Target, PIN domain-containing protein (the sequence may be one domain of it): MPTIVLDTNILVAALLRGGGSARTVVRACLTGQYLPVLGPALFAEYEEVLGREALFADAVLPANEREEVFNGFLHQCQWIEVFFGWRPNLPDEADNHLIELAIAAQADAIVTRNLRDVARGELKFPNLKVLTPEQCLEEFPCPR

Binder, an 85-residue minibinder, as it starts: MDEFIEELKEKLKEAGMEEYADLVIEVIEAFVDKFGDDSLDPQSMDVMVELMRLLFRQAKKNGVGKNDIEELMNIFFQVFNKKKQ

The structures here are computed models, and whether a change strengthens, weakens or preserves binding is likewise a computed judgment, not a measurement.

Variant 1: what happens when two acidic residues of the binder change together, D46E on helix 3 + E71T on helix 4?

Result: Predicted affinity is essentially unchanged, so the starting design remains the running best. Binder Asp46 lies against the target's His75 and hydrogen-bonds to it. Glu46 keeps the contact but loses the hydrogen bond. At position 71, both Glu and Thr only graze the target's Phe84. Glu46 retains the negative charge of Asp46, which may be part of why so little changes.

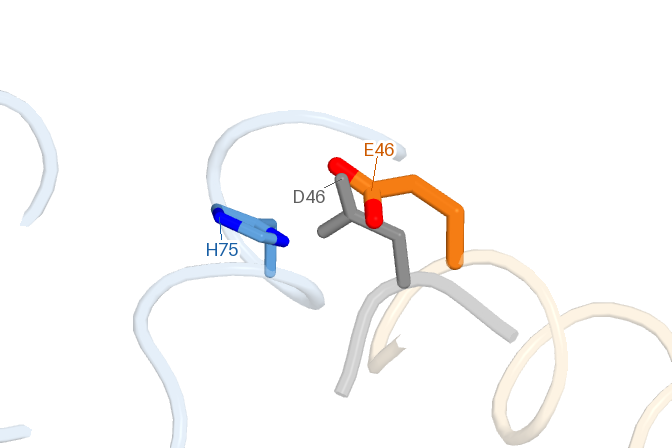
D46E beside the target's His75, with the old side chain in gray, the new one in orange and the target in blue. In every panel, a dashed line is a polar contact in that particular model; only those that persist from model to model count as bonds in the text.

Variant 2: what does one extra carbon do on helix 4 of the binder, in N74Q?

Result: Predicted affinity is about the same, and the change is not kept. Asn74 touches the target's Glu81, and its side chain hydrogen-bonds to the backbone of the target's Val82. Gln74 gives up both and rests against the target's Pro40 instead. The new contact may make up for the old ones; at least in this model, the hydrogen bond does not look indispensable.

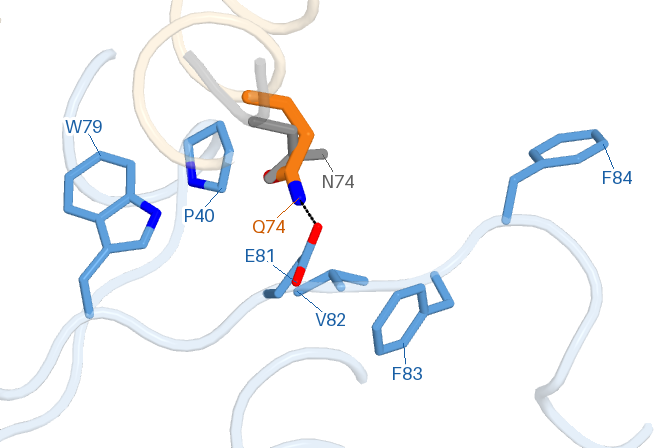
N74Q, with target residues Pro40, Trp79, Glu81 and Val82 among those drawn.

Variant 3: can the binder's helix 4 carry a positive charge at position 73, in M73R?

Result: Predicted affinity is far lower, and Met73 stays. In the running best, Met73 sits against the target's Pro40, Phe43 and Trp79. With Arg73, the modelling no longer settles on a reliable placement of the binder, so there are no new contacts to interpret. The likely reason is that a charged side chain suits these largely nonpolar neighbors poorly.

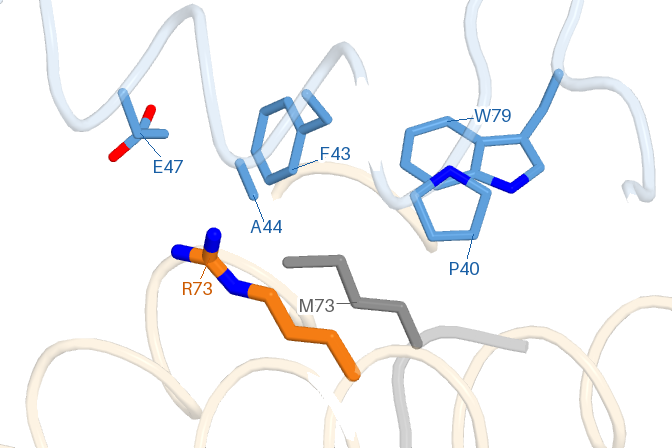
M73R, with target residues Pro40, Phe43 and Trp79 among those drawn.

Variant 4: how does helix 3 of the binder respond to a paired change, M52L + F56N?

Result: Predicted affinity barely moves, and neither change is carried forward. Leu52 keeps both of Met52's contacts, with the target's Phe43 and Trp79, as one nonpolar side chain replacing another might. Phe56 covers the target's Ala44 and Glu47, while the smaller Asn56 only brushes Ala44. Nearby, binder Arg53 also loses its contacts with the target's Phe43 and Phe70. The contacts alone would suggest a loss, and they don't explain why none is predicted.

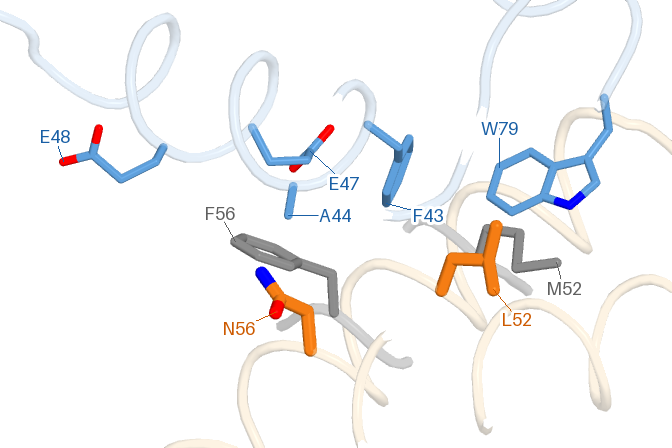
M52L + F56N, with target residues Phe43, Ala44, Glu47 and Trp79 among those drawn.

Variant 5: what if two binder positions become branched and nonpolar, M45I on helix 3 + N74L on helix 4?

Result: No real difference in predicted affinity, so the starting design is still the running best. Ile45 lies more fully against the target's His75, which Met45 only grazes. Leu74 still touches the target's Glu81 but cannot make Asn74's side-chain hydrogen bond to the backbone of Val82. Elsewhere, binder Phe56 gains the target's Glu48 and binder Met73 loses Trp79. Gains and losses may roughly cancel, though the pair cannot show what each change does alone.

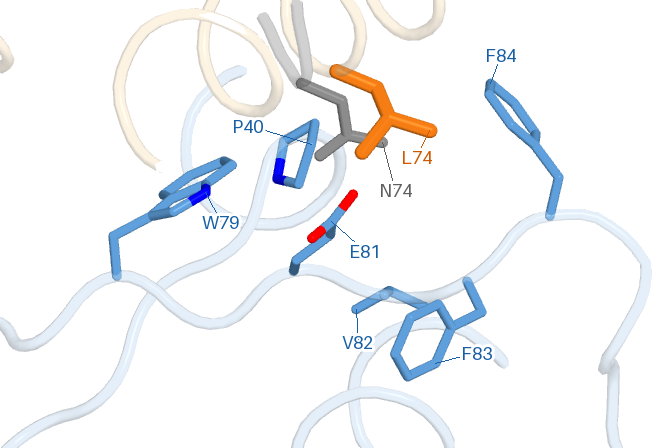
N74L, with target residues Pro40, Trp79, Glu81 and Val82 among those drawn.

Variant 6: if position 73 on helix 4 of the binder takes a negative charge instead, as in M73E, what follows?

Result: Predicted affinity is lower, though the drop is smaller than with Arg at the same position. Glu73 still reaches the target's Phe43 but loses Pro40 and Trp79. Around it, binder Phe56 gains Glu48, Glu70 gains Phe84, and Asn74 trades Glu81 for Pro40. These new contacts don't rescue the variant. A charge of either sign seems out of place here, and Met73 is retained.

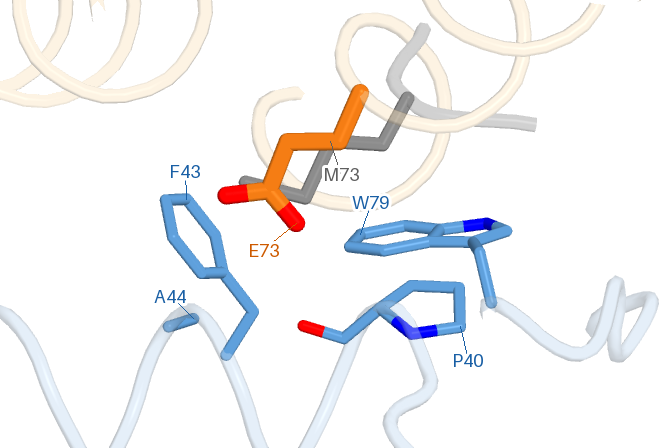
M73E, with target residues Pro40, Phe43, Ala44 and Trp79.

Variant 7: does a large aromatic side chain help on helix 4 of the binder, in E70W?

Result: It does not; predicted affinity is lower, and Glu70 stays. Glu70 lies against the target's Pro40 and Ala41. Trp70 keeps Pro40, gives up Ala41 and reaches Phe84. Binder Phe77 gains the target's Ile80, but Met73 loses Trp79 and Asn74 loses Glu81. The bulk of Trp may disturb these neighbors, at a cost its own new contact does not repay.

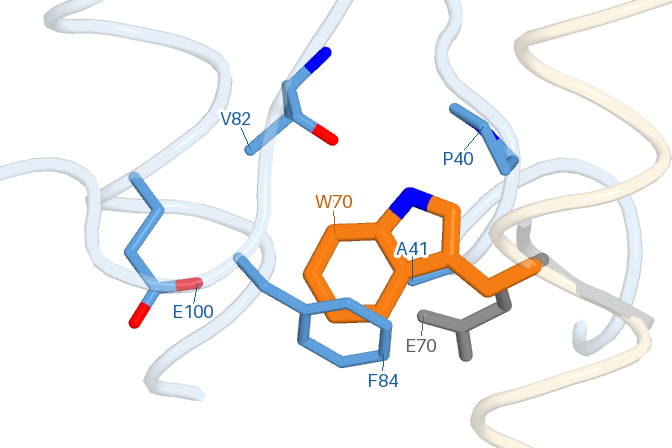
E70W, with target residues Pro40, Ala41 and Phe84 among those drawn.

Variant 8: what becomes of helix 3 of the binder when an aromatic ring gives way to a branched aliphatic chain, in F56I?

Result: Predicted affinity is nearly identical, and the change is set aside. Phe56 touches the target's Ala44 and Glu47; Ile56 touches Phe43 and Ala44. Binder Arg53 loses its salt bridge with the target's Glu67 and its contacts with Phe43 and Phe70. In exchange, binder Met45 gains His75, Val49 gains Phe43, and Asn74 gains a hydrogen bond to Trp79. These shifts plausibly offset one another.

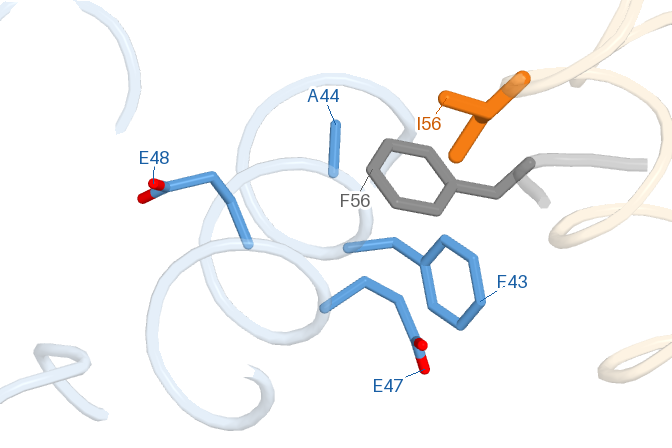
F56I, with target residues Phe43, Ala44, Glu47 and Glu48.

Variant 9: will position 49 on the binder's helix 3 accept a more polar ring, in V49H?

Result: Predicted affinity holds about level, and the running best is still the starting design. Val49 lies against the target's Leu74 and His75, while His49 keeps only Leu74. Keeping that contact may be enough to make the more polar side chain tolerable.

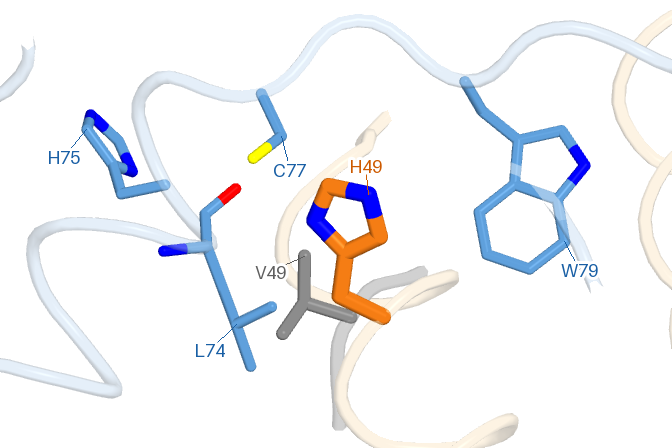
V49H, with target residues Leu74, His75, Cys77 and Trp79.

Variant 10: near the end of the binder's helix 4, what does replacing an aromatic ring with an aliphatic chain do, in F77I?

Result: Predicted affinity is higher, and F77I becomes part of the running best. Phe77 contacts only the target's Trp79. Ile77 contacts Trp79 along with Pro40, Ile80 and Glu81. Binder Met45 now lies against His75, Phe56 gains Glu48, and the side chain of Asn81 hydrogen-bonds to the backbone of Trp79, although Met73 loses its own contact with Trp79. The smaller nonpolar side chain seems to fit better among these target residues than the ring does.

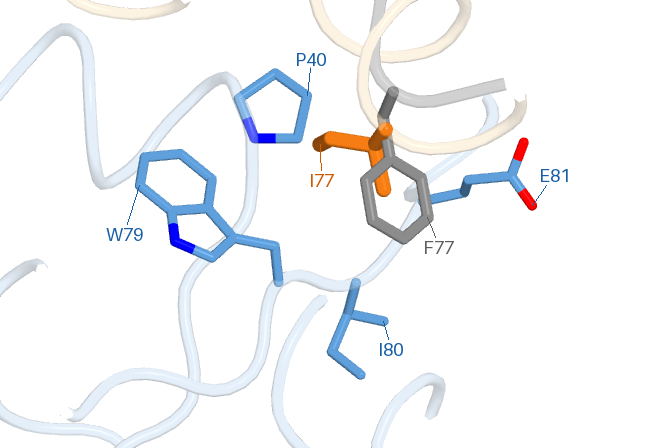
F77I, with target residues Pro40, Trp79, Ile80 and Glu81.

Variant 11: with Ile77 in place, what do M45Q on helix 3 + E70V on helix 4 do to the binder?

Result: Predicted affinity is lower, and both changes are dropped. Met45 lies against the target's His75 and Trp79. Gln45 loses both, and its side chain hydrogen-bonds to the backbone of Cys77. Val70 keeps Glu70's contact with Pro40 but not the one with Ala41. Binder Glu50 gains a hydrogen bond to His75, yet Ile77 loses Trp79 and Asn81 loses its hydrogen bond to that residue's backbone. Exchanging nonpolar contact for a polar one at position 45 may contribute, but the pair leaves the blame unassigned.

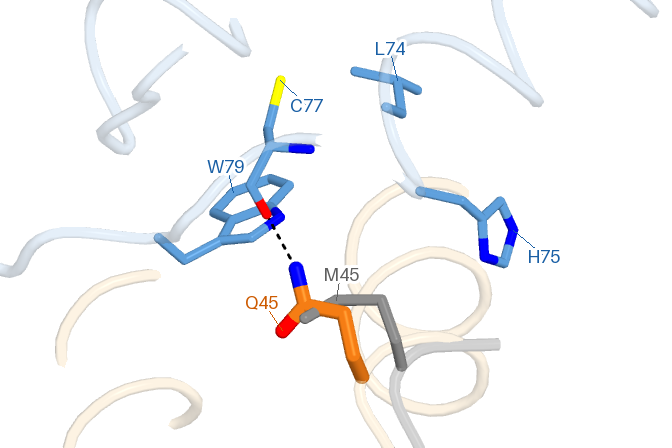
M45Q, with target residues Leu74, His75, Cys77 and Trp79.

Variant 12: how do two changes on the same helix of the binder, N74H + Q78N on helix 4, work together?

Result: Predicted affinity is far lower, and the running best keeps Asn74 and Gln78. The local contacts look sound: His74 retains the target's Glu81 and the side-chain hydrogen bond to the backbone of Val82, and adds Phe83. Asn78 still touches Glu81 and gains a hydrogen bond to it. The losses lie elsewhere: binder Met45 leaves His75, Arg53 loses its hydrogen bond to Asn71, and Ile77 leaves Ile80. They hardly account for so large a drop, and neither change can be singled out.

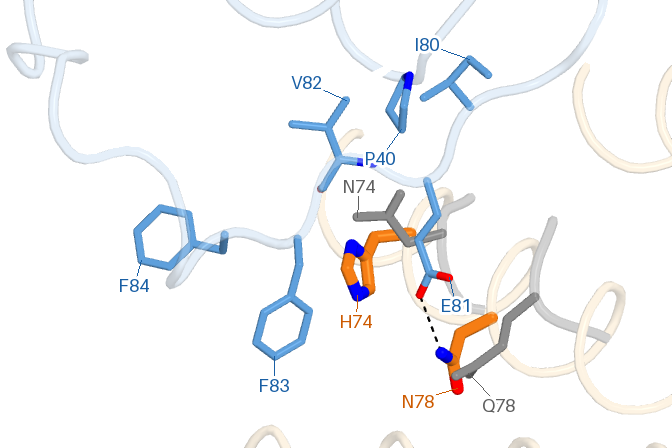
N74H + Q78N, with target residues Pro40, Glu81, Val82 and Phe83 among those drawn.

Variant 13: what comes of D46S on helix 3 + Q78M on helix 4 of the binder?

Result: Predicted affinity is higher, and both changes join F77I in the running best. Ser46 preserves Asp46's hydrogen bond to the target's His75 without the negative charge. Met78 touches the target's Glu81 more lightly than Gln78 does. Nothing in these contacts explains the gain, and the two changes were not tested separately.

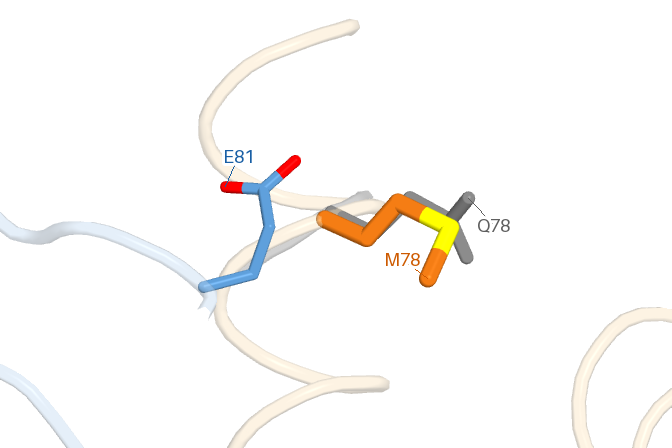
Q78M beside the target's Glu81.

Variant 14: position 49 on the binder's helix 3 comes up again, so what does a larger aromatic side chain do there, in V49F?

Result: Predicted affinity is far lower, and Val49 remains. Phe49 keeps the target's Leu74, loses His75 and adds Leu38 and Trp79. Binder Met73 also gains Trp79. Yet Met45 loses both His75 and Trp79, and Ser46 loses its hydrogen bond to His75. The larger side chain probably crowds out its neighbors, so more contact at one position does not mean a better interface.

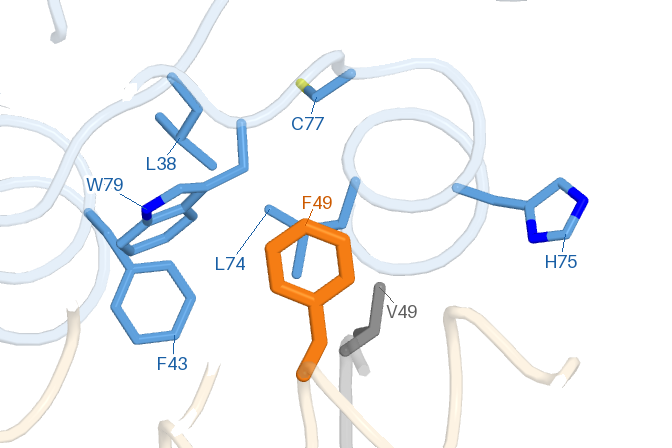
V49F, with target residues Leu38, Leu74, His75 and Trp79 among those drawn.

Variant 15: on helix 4 of the binder, what happens when His74 is paired with a different partner, in N67M + N74H?

Result: Predicted affinity is again far lower, and neither change is kept. Asn67 only grazes the target's Phe84, and Met67 has no lasting contact with the target at all. His74 stays against Glu81 but this time loses the hydrogen bond to the backbone of Val82. Binder Arg53 gains Leu74, while Met45 loses His75, Ile77 loses Ile80, and Asn81 loses its hydrogen bond to the backbone of Trp79. The scattered losses fit a weaker interface, but they don't separate the two changes.

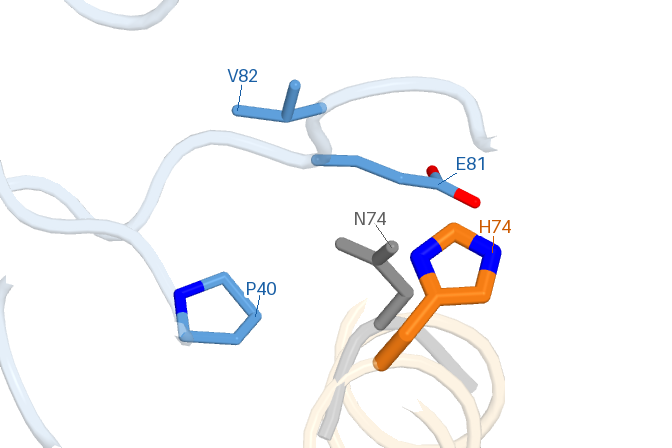
N74H, with target residues Pro40, Glu81 and Val82.

Variant 16: what does position 73 on the binder's helix 4 make of another uncharged, nonpolar side chain, in M73L?

Result: Predicted affinity is higher, and M73L enters the running best. Leu73 keeps both of Met73's contacts, with the target's Pro40 and Phe43, and binder Arg53 gains Leu74. Staying nonpolar suits these neighbors, though the contacts do not show clearly why Leu should surpass Met.

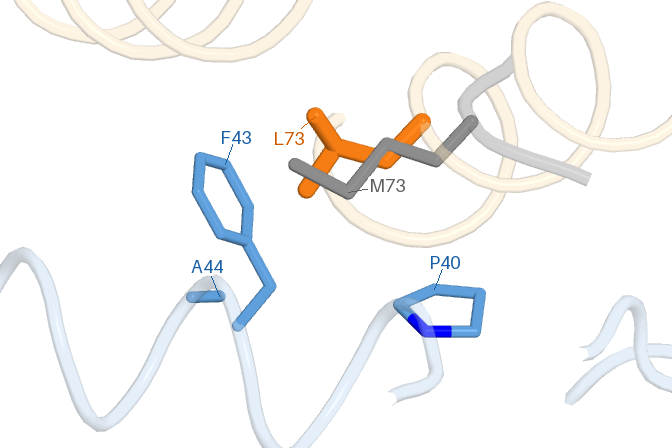
M73L, with target residues Pro40, Phe43 and Ala44.

The overall best design therefore carries D46S + M73L + F77I + Q78M, and its predicted affinity is far higher than that of the starting design.

Final binder sequence: MDEFIEELKEKLKEAGMEEYADLVIEVIEAFVDKFGDDSLDPQSMSVMVELMRLLFRQAKKNGVGKNDIEELLNIFIMVFNKKKQ

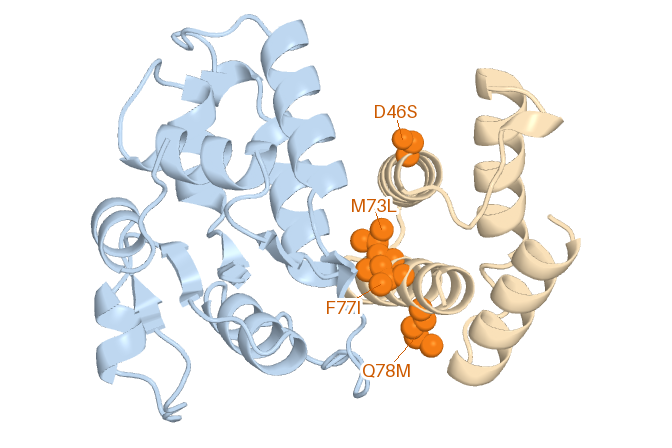
The whole final complex, with the target in pale blue, the binder in pale orange and the side chains that differ from the start as orange spheres.

What does this target want from a binder? The predictions favor two neighboring helices that set nonpolar side chains against the target's Pro40, Phe43, Leu74 and Trp79, with polar and charged groups around them.

On helix 4, position 73 calls for an uncharged, nonpolar side chain: Leu is favored over Met, while Glu and especially Arg are disfavored. Position 77 favors Ile over Phe. Position 70 is best left as Glu; Trp lowers predicted affinity, and Val does poorly in a pair that leaves its own effect open. Position 74 tolerates Gln, and Leu in a pair, but both variants containing His fall far behind, each with a second change that may share the blame.

On helix 3, position 49 suits Val, accepts His and should not be given Phe. Position 56 is forgiving: Ile is neutral, as is Asn when paired with M52L. At position 45, a nonpolar side chain looks the safer choice, since Ile is neutral in one pair and Gln appears in a losing one. Ser46 and Met78 are favored together, with their separate shares unknown.

Some contacts in the final model were never tested by changing the residue itself. Binder Arg53 forms salt bridges with the target's Glu47 and Glu67, Lys60 forms one with Glu48, and the side chain of Asn81 hydrogen-bonds to the backbone of Trp79. Opposite charges make the first two sensible to keep, and keeping all three is a reasonable default, not a demonstrated need.

Above all, the predictions favor judging a change by what it does to its neighbors as well as by the contacts it makes itself.